The target is a type I restriction-modification system methyltransferase subunit.

Target sequence: MAETNTSNVGFEKQIWDAACVLRGNLDASEYKSVVLGLIFLKYISDRFEVKYQELVDEGDGFEEDKDEYTAENIFFVPENARWSVIAAAAHTSEIGTVIDDAMRAIEQENKRLKDILPKNFARQELDKRRLGDVVDLFTNIQR

Starting minibinder: SEKEDYEEGERLAKEIEDALDRGDESEAVVLFFRLLKLAERSPKVLEVIAQAFKFFKKYFKRLQ

Predicted structure:
Amino acid sequence: MAETNTSNVGFEKQIWDAACVLRGNLDASEYKSVVLGLIFLKYISDRFEVKYQELVDEGDGFEEDKDEYTAENIFFVPENARWSVIAAAAHTSEIGTVIDDAMRAIEQENKRLKDILPKNFARQELDKRRLGDVVDLFTNIQR
Amino acid sequence: SEKEDYEEGERLAKEIEDALDRGDESEAVVLFFRLLKLAERSPKVLEVIAQAFKFFKKYFKRLQ
Repeated sequence: MAETNTSNVGFEKQIWDAACVLRGNLDASEYKSVVLGLIFLKYISDRFEVKYQELVDEGDGFEEDKDEYTAENIFFVPENARWSVIAAAAHTSEIGTVIDDAMRAIEQENKRLKDILPKNFARQELDKRRLGDVVDLFTNIQR
Repeated sequence: SEKEDYEEGERLAKEIEDALDRGDESEAVVLFFRLLKLAERSPKVLEVIAQAFKFFKKYFKRLQ
């Protein structure tokens, strides 16, 4: 398989696999915005984590300094919103609440995102087992 | 109204395309979340979301 085509195929395949997970016995159109919200949350988390690790490697103690991220147009992800926290909760009944809390925390730290992140992942009609499966799918995405 | 929301969605999708054309990924992400929020109250906006997502796919393909 050509390596230059694998990242694009991998990204589209991951979205397709996530949609298939949500389309089991449920209306896939209802979960379409859930999948898209999560993949962009994962994108924000990954960009943050790359910069976080760079700052840790520099060793000057700036990895929790929001200005270091804003200077490069990277959204700051506070500790309770980091993907490792979300992934650890994937197969608990609280996954929807954990995601909603993460979205809320990101909004509080990033003025550009105020009041626009989705915070309806805890709603009763959203199947939490399948939501956890989607979180697992995105946790395993390679960059 | 749904008509107004659909038209606003189309404006947001165009702004996403423009932001991506100039390489402003963070602004494109902000605009995408605004579009998702609009779709929460206006389900017909979901059609516009698919279009906006195609702009992201095109952008990331271009970066290779």

All structures and mutation effects described here are computed predictions, not measurements.

Problem: Binder K37 rests against target I116, while binder I49 grazes target L36. What do K37R and I49V do together?

Solution: Predicted affinity is essentially unchanged, so the starting design stays. R37 hydrogen-bonds to the backbone of target D115 but lies near the positive K119, effects that may cancel. V49 remains marginal.

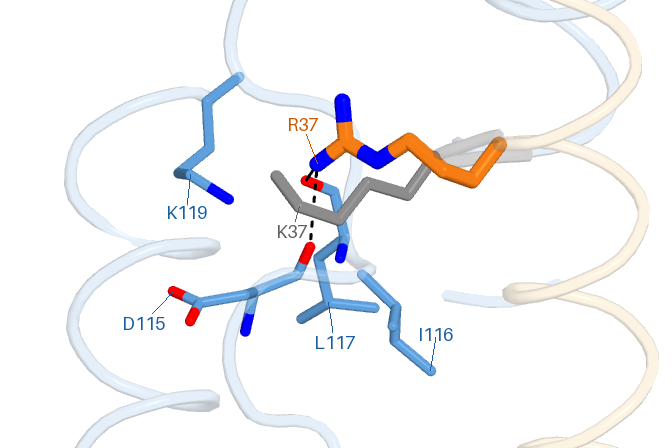
K37R beside target D115, I116, L117 and K119, with the old side chain gray, the new one orange and target residues blue. Dashes in these pictures mark polar contacts in a single prediction; the discussion ignores those that don't recur across predictions.

Problem: Binder S26 sits against target N73 and F75 and hydrogen-bonds to R112; binder E40 skims target P118 and N120. How does a variant with S26L and E40Y fare?

Solution: It ranks far worse and is dropped. The complex cannot be modelled reliably. Leucine cannot make serine's hydrogen bond, but either mutation could be responsible.

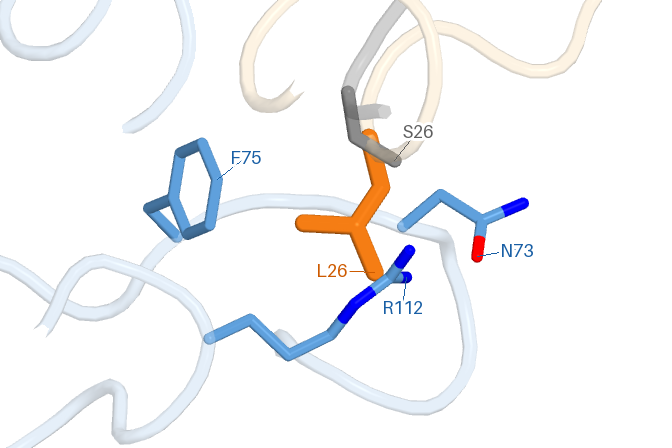
S26L with target N73, F75 and R112.

Problem: Binder F32 contacts target L36 and F40, binder K37 meets target I116, and binder K61 meets target N8. What follows from F32I, K37E and K61E?

Solution: Predicted affinity falls sharply, and the starting design stands. With no trustworthy placement of the binder, the lost ring and the charge reversals all remain suspects.

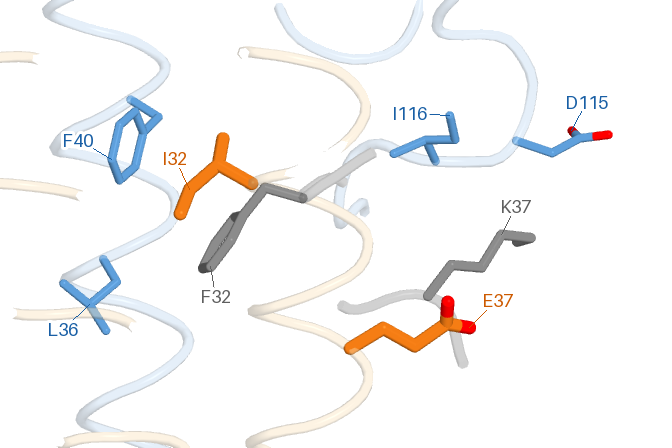
F32I and K37E with target L36, F40, D115 and I116.

Problem: Binder F60 lies against target Y43, whereas binder L35 has no consistent partner on the target. What is the effect of L35A with F60W?

Solution: The pair is computed to be favorable, giving the best design so far. W60 packs against target F11 and I141, while A35 stays out of contact. Nearby packing rearranges: binder I49 and A52 gain target L36 and F40, respectively, and binder F53 loses both. The larger ring plausibly drives the gain, though the mutations are not tested separately.

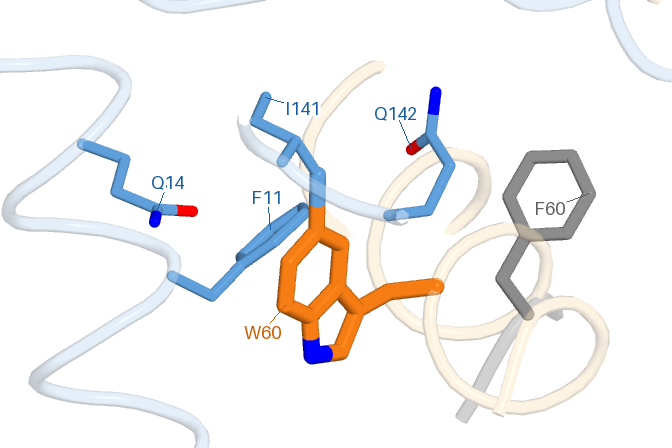
F60W with target F11, Q14, I141 and Q142, the old binder laid onto the new pose.

Problem: Binder E27 forms a salt bridge with target R112, and binder V29 nestles among target Y43, I44 and F75. How do E27G and V29M change the prediction?

Solution: The variant ranks worse and is set aside. G27 hardly reaches target R112, and M29 exchanges target F75 for F40. The cost may come from the lost salt bridge, glycine's poor helix propensity or methionine's length.

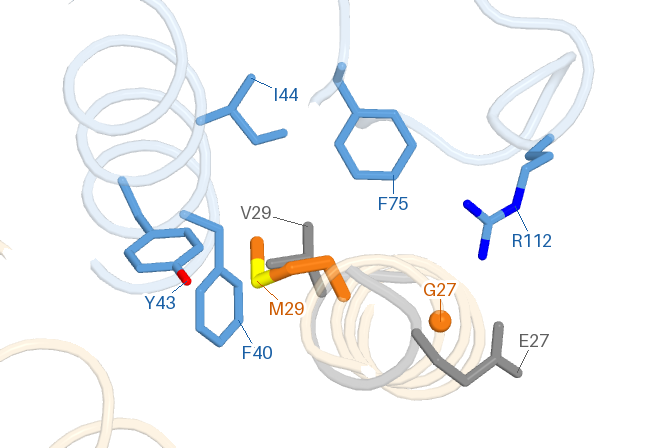
V29M and E27G with target F40, Y43, I44, F75 and R112.

Problem: Binder F32 and A52 both touch target F40. What happens with F32R and A52V?

Solution: Predicted affinity falls, so neither is kept. The binder shifts, with R32 still against target F40 and V52 losing steady contact. A charged group probably suits this nonpolar patch poorly, although valine's added bulk could also matter.

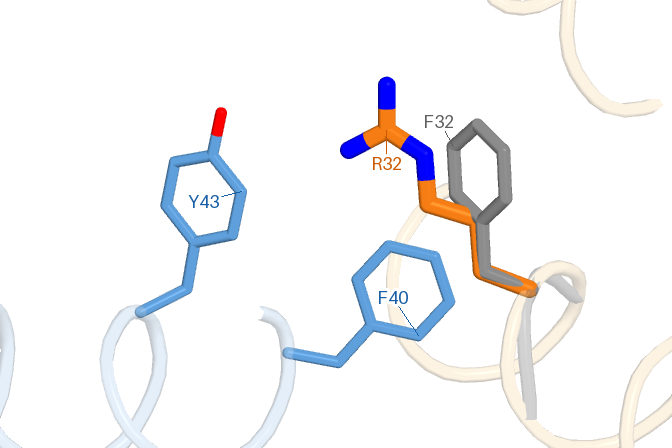
F32R with target F40 and Y43.

Problem: Binder S26 still touches target N73 and F75 and hydrogen-bonds to R112. What does S26N do by itself?

Solution: It is computed to be unfavorable, and serine stays. N26 keeps the packing but hydrogen-bonds to the backbone of target N73 instead of R112, and binder V30 loses target F75. A small hydroxyl side chain seems to fit this spot better.

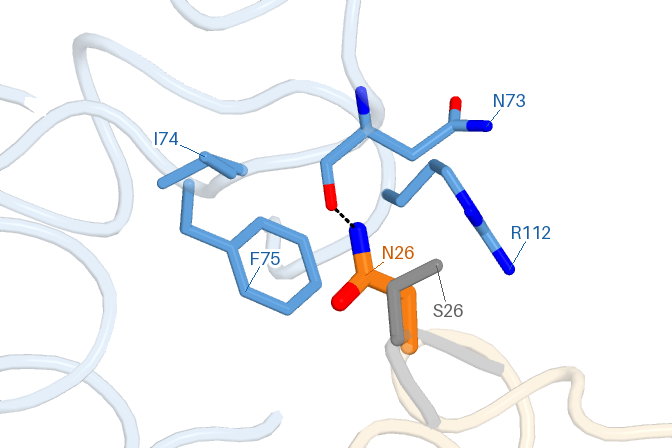
S26N with target N73, I74, F75 and R112.

Problem: In the best design so far, binder F55 leans on target F40 and Y43. Where does F55V rank?

Solution: It ranks about level and is not adopted. V55 makes no lasting contact, but binder F53 picks up target L36, I39 and F40, which may compensate.

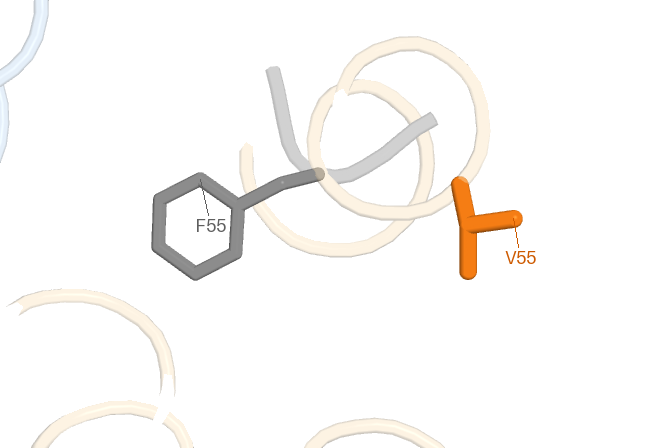
F55V, with no target residue near enough to draw.

Problem: Binder L46 touches target S29, binder A50 has no regular contact, and binder K57 meets target N8 and F11 while forming a salt bridge with E12. What comes of L46M, A50L and K57Q?

Solution: Predicted affinity rises, and all three join the best design so far. M46 lies against target K32 and S33, L50 also reaches K32, and Q57 only brushes target E12 and I15. Binder F53 gains target L36, I39 and F40. Added nonpolar packing, perhaps along the lysine's hydrocarbon stem, may outweigh the lost salt bridge.

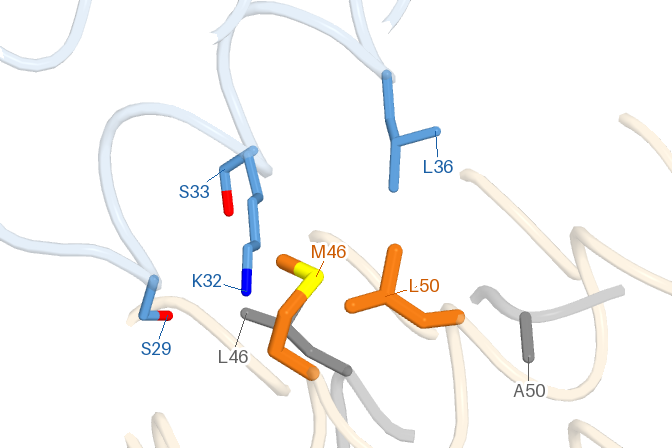
L46M and A50L with target S29, K32, S33 and L36.

Problem: Binder E27 pairs with target R112, binder K37 touches target I116 near K119, and binder P43 grazes target S29. How do E27G, K37R and P43T fare?

Solution: The combination ranks worse and is discarded. All three new residues make only glancing contact. Both variants containing E27G lose ground, which points to the salt bridge without isolating it.

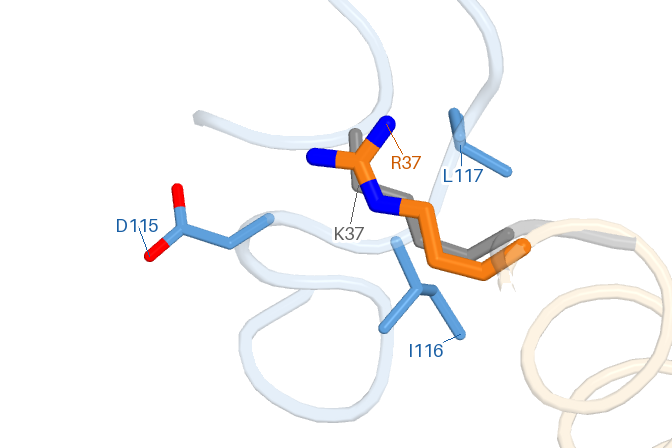
K37R with target D115, I116 and L117.

Problem: Binder M46 rests on target K32 and S33. What is the result of M46D?

Solution: It is computed to be strongly unfavorable, so methionine remains. D46 hydrogen-bonds to target S29 but gives up the packing and forms no salt bridge with target K32. A short, charged side chain probably lacks the reach and is costly to strip of water.

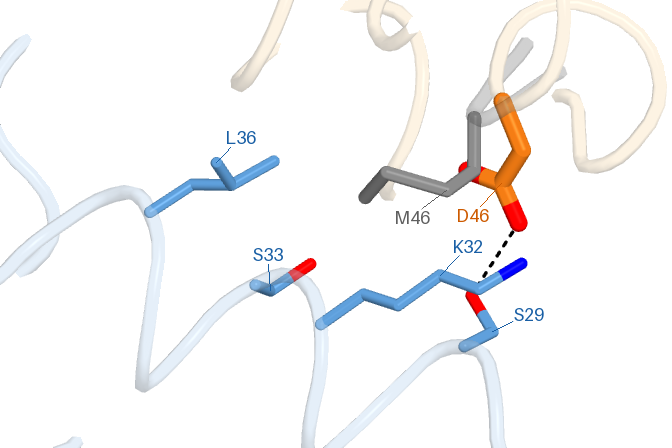
M46D with target S29, K32, S33 and L36.

Problem: Binder F53 is surrounded by target F11, I15, L36, I39 and F40. How does F53L compare?

Solution: Predicted affinity falls, and phenylalanine is retained. L53 keeps target F11, L36 and F40 but misses I15 and I39, suggesting that it underfills this hydrophobic site.

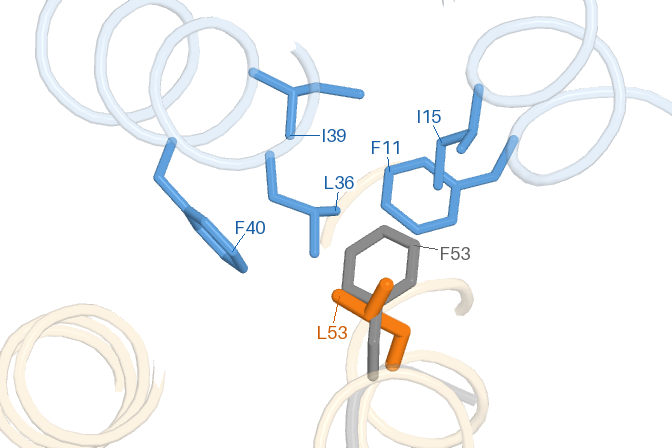
F53L with target F11, I15, L36, I39 and F40.

Problem: M46L returns the binder position that touches target K32 and S33 to its starting residue. What does this do?

Solution: The variant ranks worse, so M46 stays. L46 contacts target S29 instead of K32 and S33. This isolates a contribution from methionine, likely through its longer, more flexible chain.

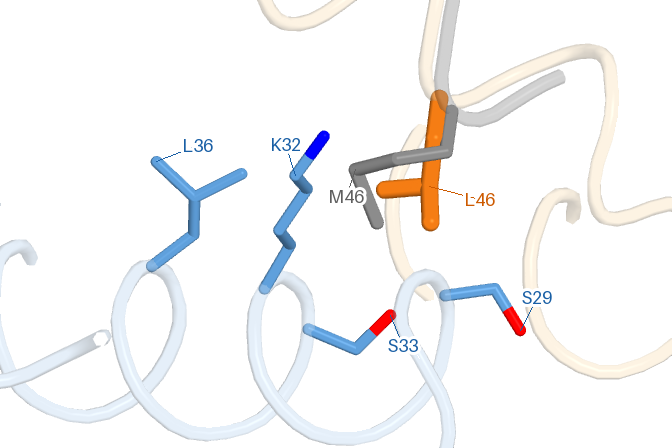
M46L with target S29, K32, S33 and L36.

Problem: Binder V30 contacts target F75 and R112, and binder F53 occupies the site around target F11 and F40. What do V30L and F53R bring?

Solution: Predicted affinity falls steeply, and both are rejected. L30 moves onto target R112, L113 and I116, binder S26 loses its hydrogen bond to R112, and R53 finds no stable partner. Vacating the hydrophobic site is a likely cause, though V30L may contribute.

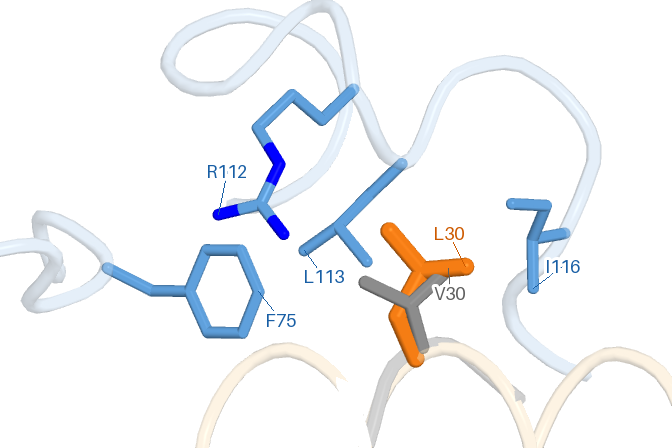
V30L with target F75, R112, L113 and I116.

Problem: Binder F32 presses against target F40. How does F32I fare alone?

Solution: It is computed to be unfavorable and is not kept. I32 still touches target F40, while binder F53 loses target I39. The contacts explain little, but a preference for an aromatic ring would fit every variant at this position.

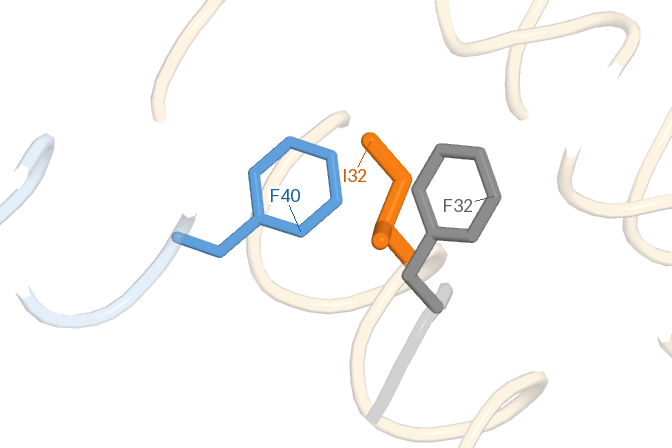
F32I with target F40.

Problem: Binder R34 just reaches target I116, and binder Q57 skims target E12 and I15. What changes with R34Y and Q57L?

Solution: Predicted affinity holds steady, and the best design so far is unchanged. Y34 packs against target I116, and L57 against target F11, E12 and I15. These added contacts bring no evident net benefit.

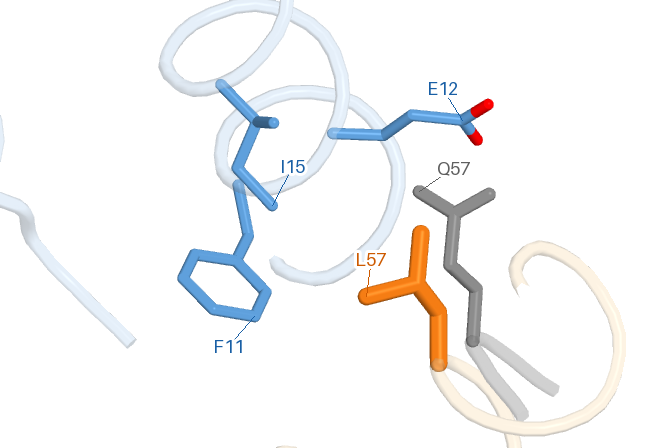
Q57L with target F11, E12 and I15.

Problem: Binder V29 sits among target Y43, I44 and F75. What is the effect of V29A?

Solution: The variant ranks far worse, so valine stays. A29 makes only faint contact with target F40 and F75. Removing valine's methyl groups probably leaves a gap in the hydrophobic interface.

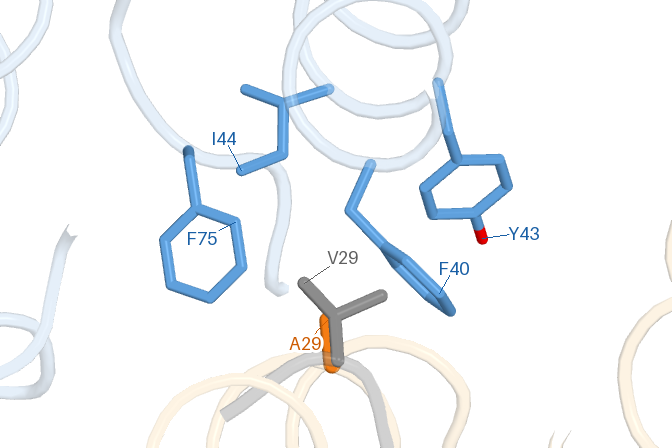
V29A with target F40, Y43, I44 and F75.

Problem: Binder F53 contacts target F11, I15, L36, I39 and F40, and binder W60 now touches target F11 and Y43. How do F53R and W60F perform?

Solution: They are computed to be highly unfavorable and are dropped. R53 trades its packing for a salt bridge with target E12, while F60 touches target F11 and I39. Both F53R variants do badly, suggesting that charge cannot replace the ring, although neither tests it alone.

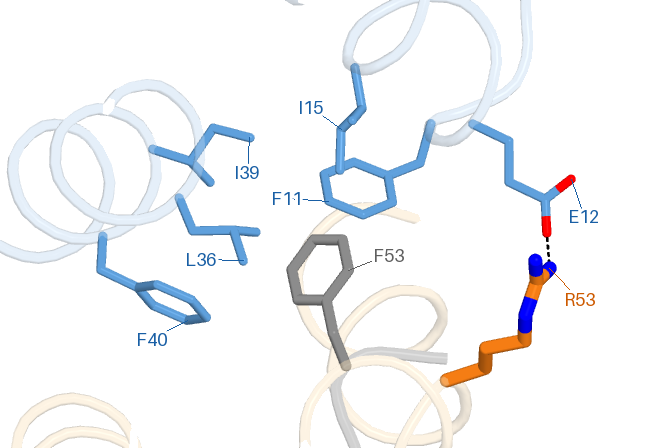
F53R with target F11, E12, I15, L36, I39 and F40.

Problem: Binder L63 has no persistent contact with the target. What does L63Q do?

Solution: It ranks better and is carried forward. Q63 has no steady partner either, so the contacts do not explain the gain. A polar residue may simply suit this end of the helix.

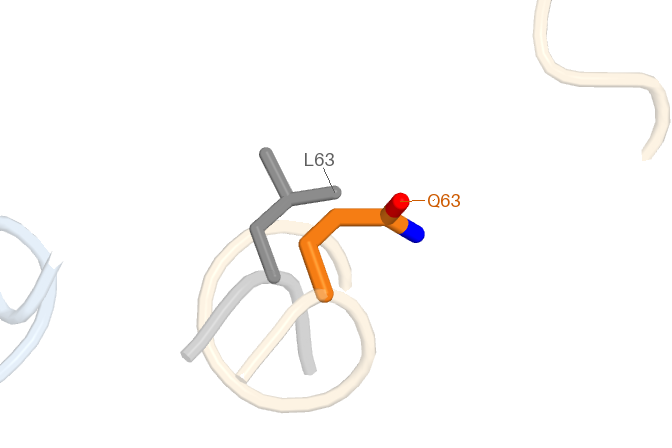
L63Q, with no target residue near enough to draw.

The best design overall carries L35A, L46M, A50L, K57Q, F60W and L63Q. It ranks far better than the start, and its interface is predicted with confidence.

Final sequence: SEKEDYEEGERLAKEIEDALDRGDESEAVVLFFRALKLAERSPKVMEVILQAFKFFQKYWKRQQ

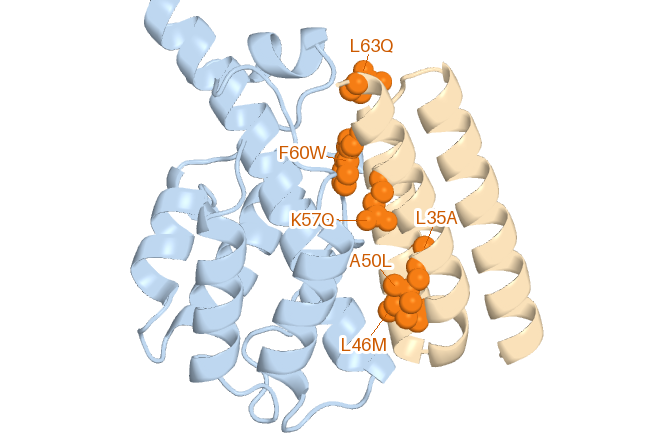
The final complex, with the target pale blue, the binder pale orange and side chains that differ from the start as orange spheres.

The predictions favor a binder whose second and third helices cover the hydrophobic surface around target F40 with closely fitting side chains. Single mutations support valine at binder position 29, against target Y43, I44 and F75; phenylalanine at 32, against target F40; phenylalanine at 53, among target F11, I15, L36, I39 and F40; and methionine at 46, reaching target K32 and S33.

Binder W60 ends up against target F11, F40 and Y43, with a hydrogen bond to Y43, and binder L50 covers target K32, though neither is tested alone. Binder F33, never mutated, spans target F40, I44 and the loop at I116 to P118.

Around this core, the favored designs keep polar anchors: a small hydrogen-bonding S26 and an acidic E27 facing target R112, and the untested E25 facing target Y43 and R47. The predictions argue against shrinking binder positions 29 or 53, enlarging 26, removing the ring at 32 and placing aspartate at 46. Less directly, they disfavor glycine at 27 and arginine at 32 or 53.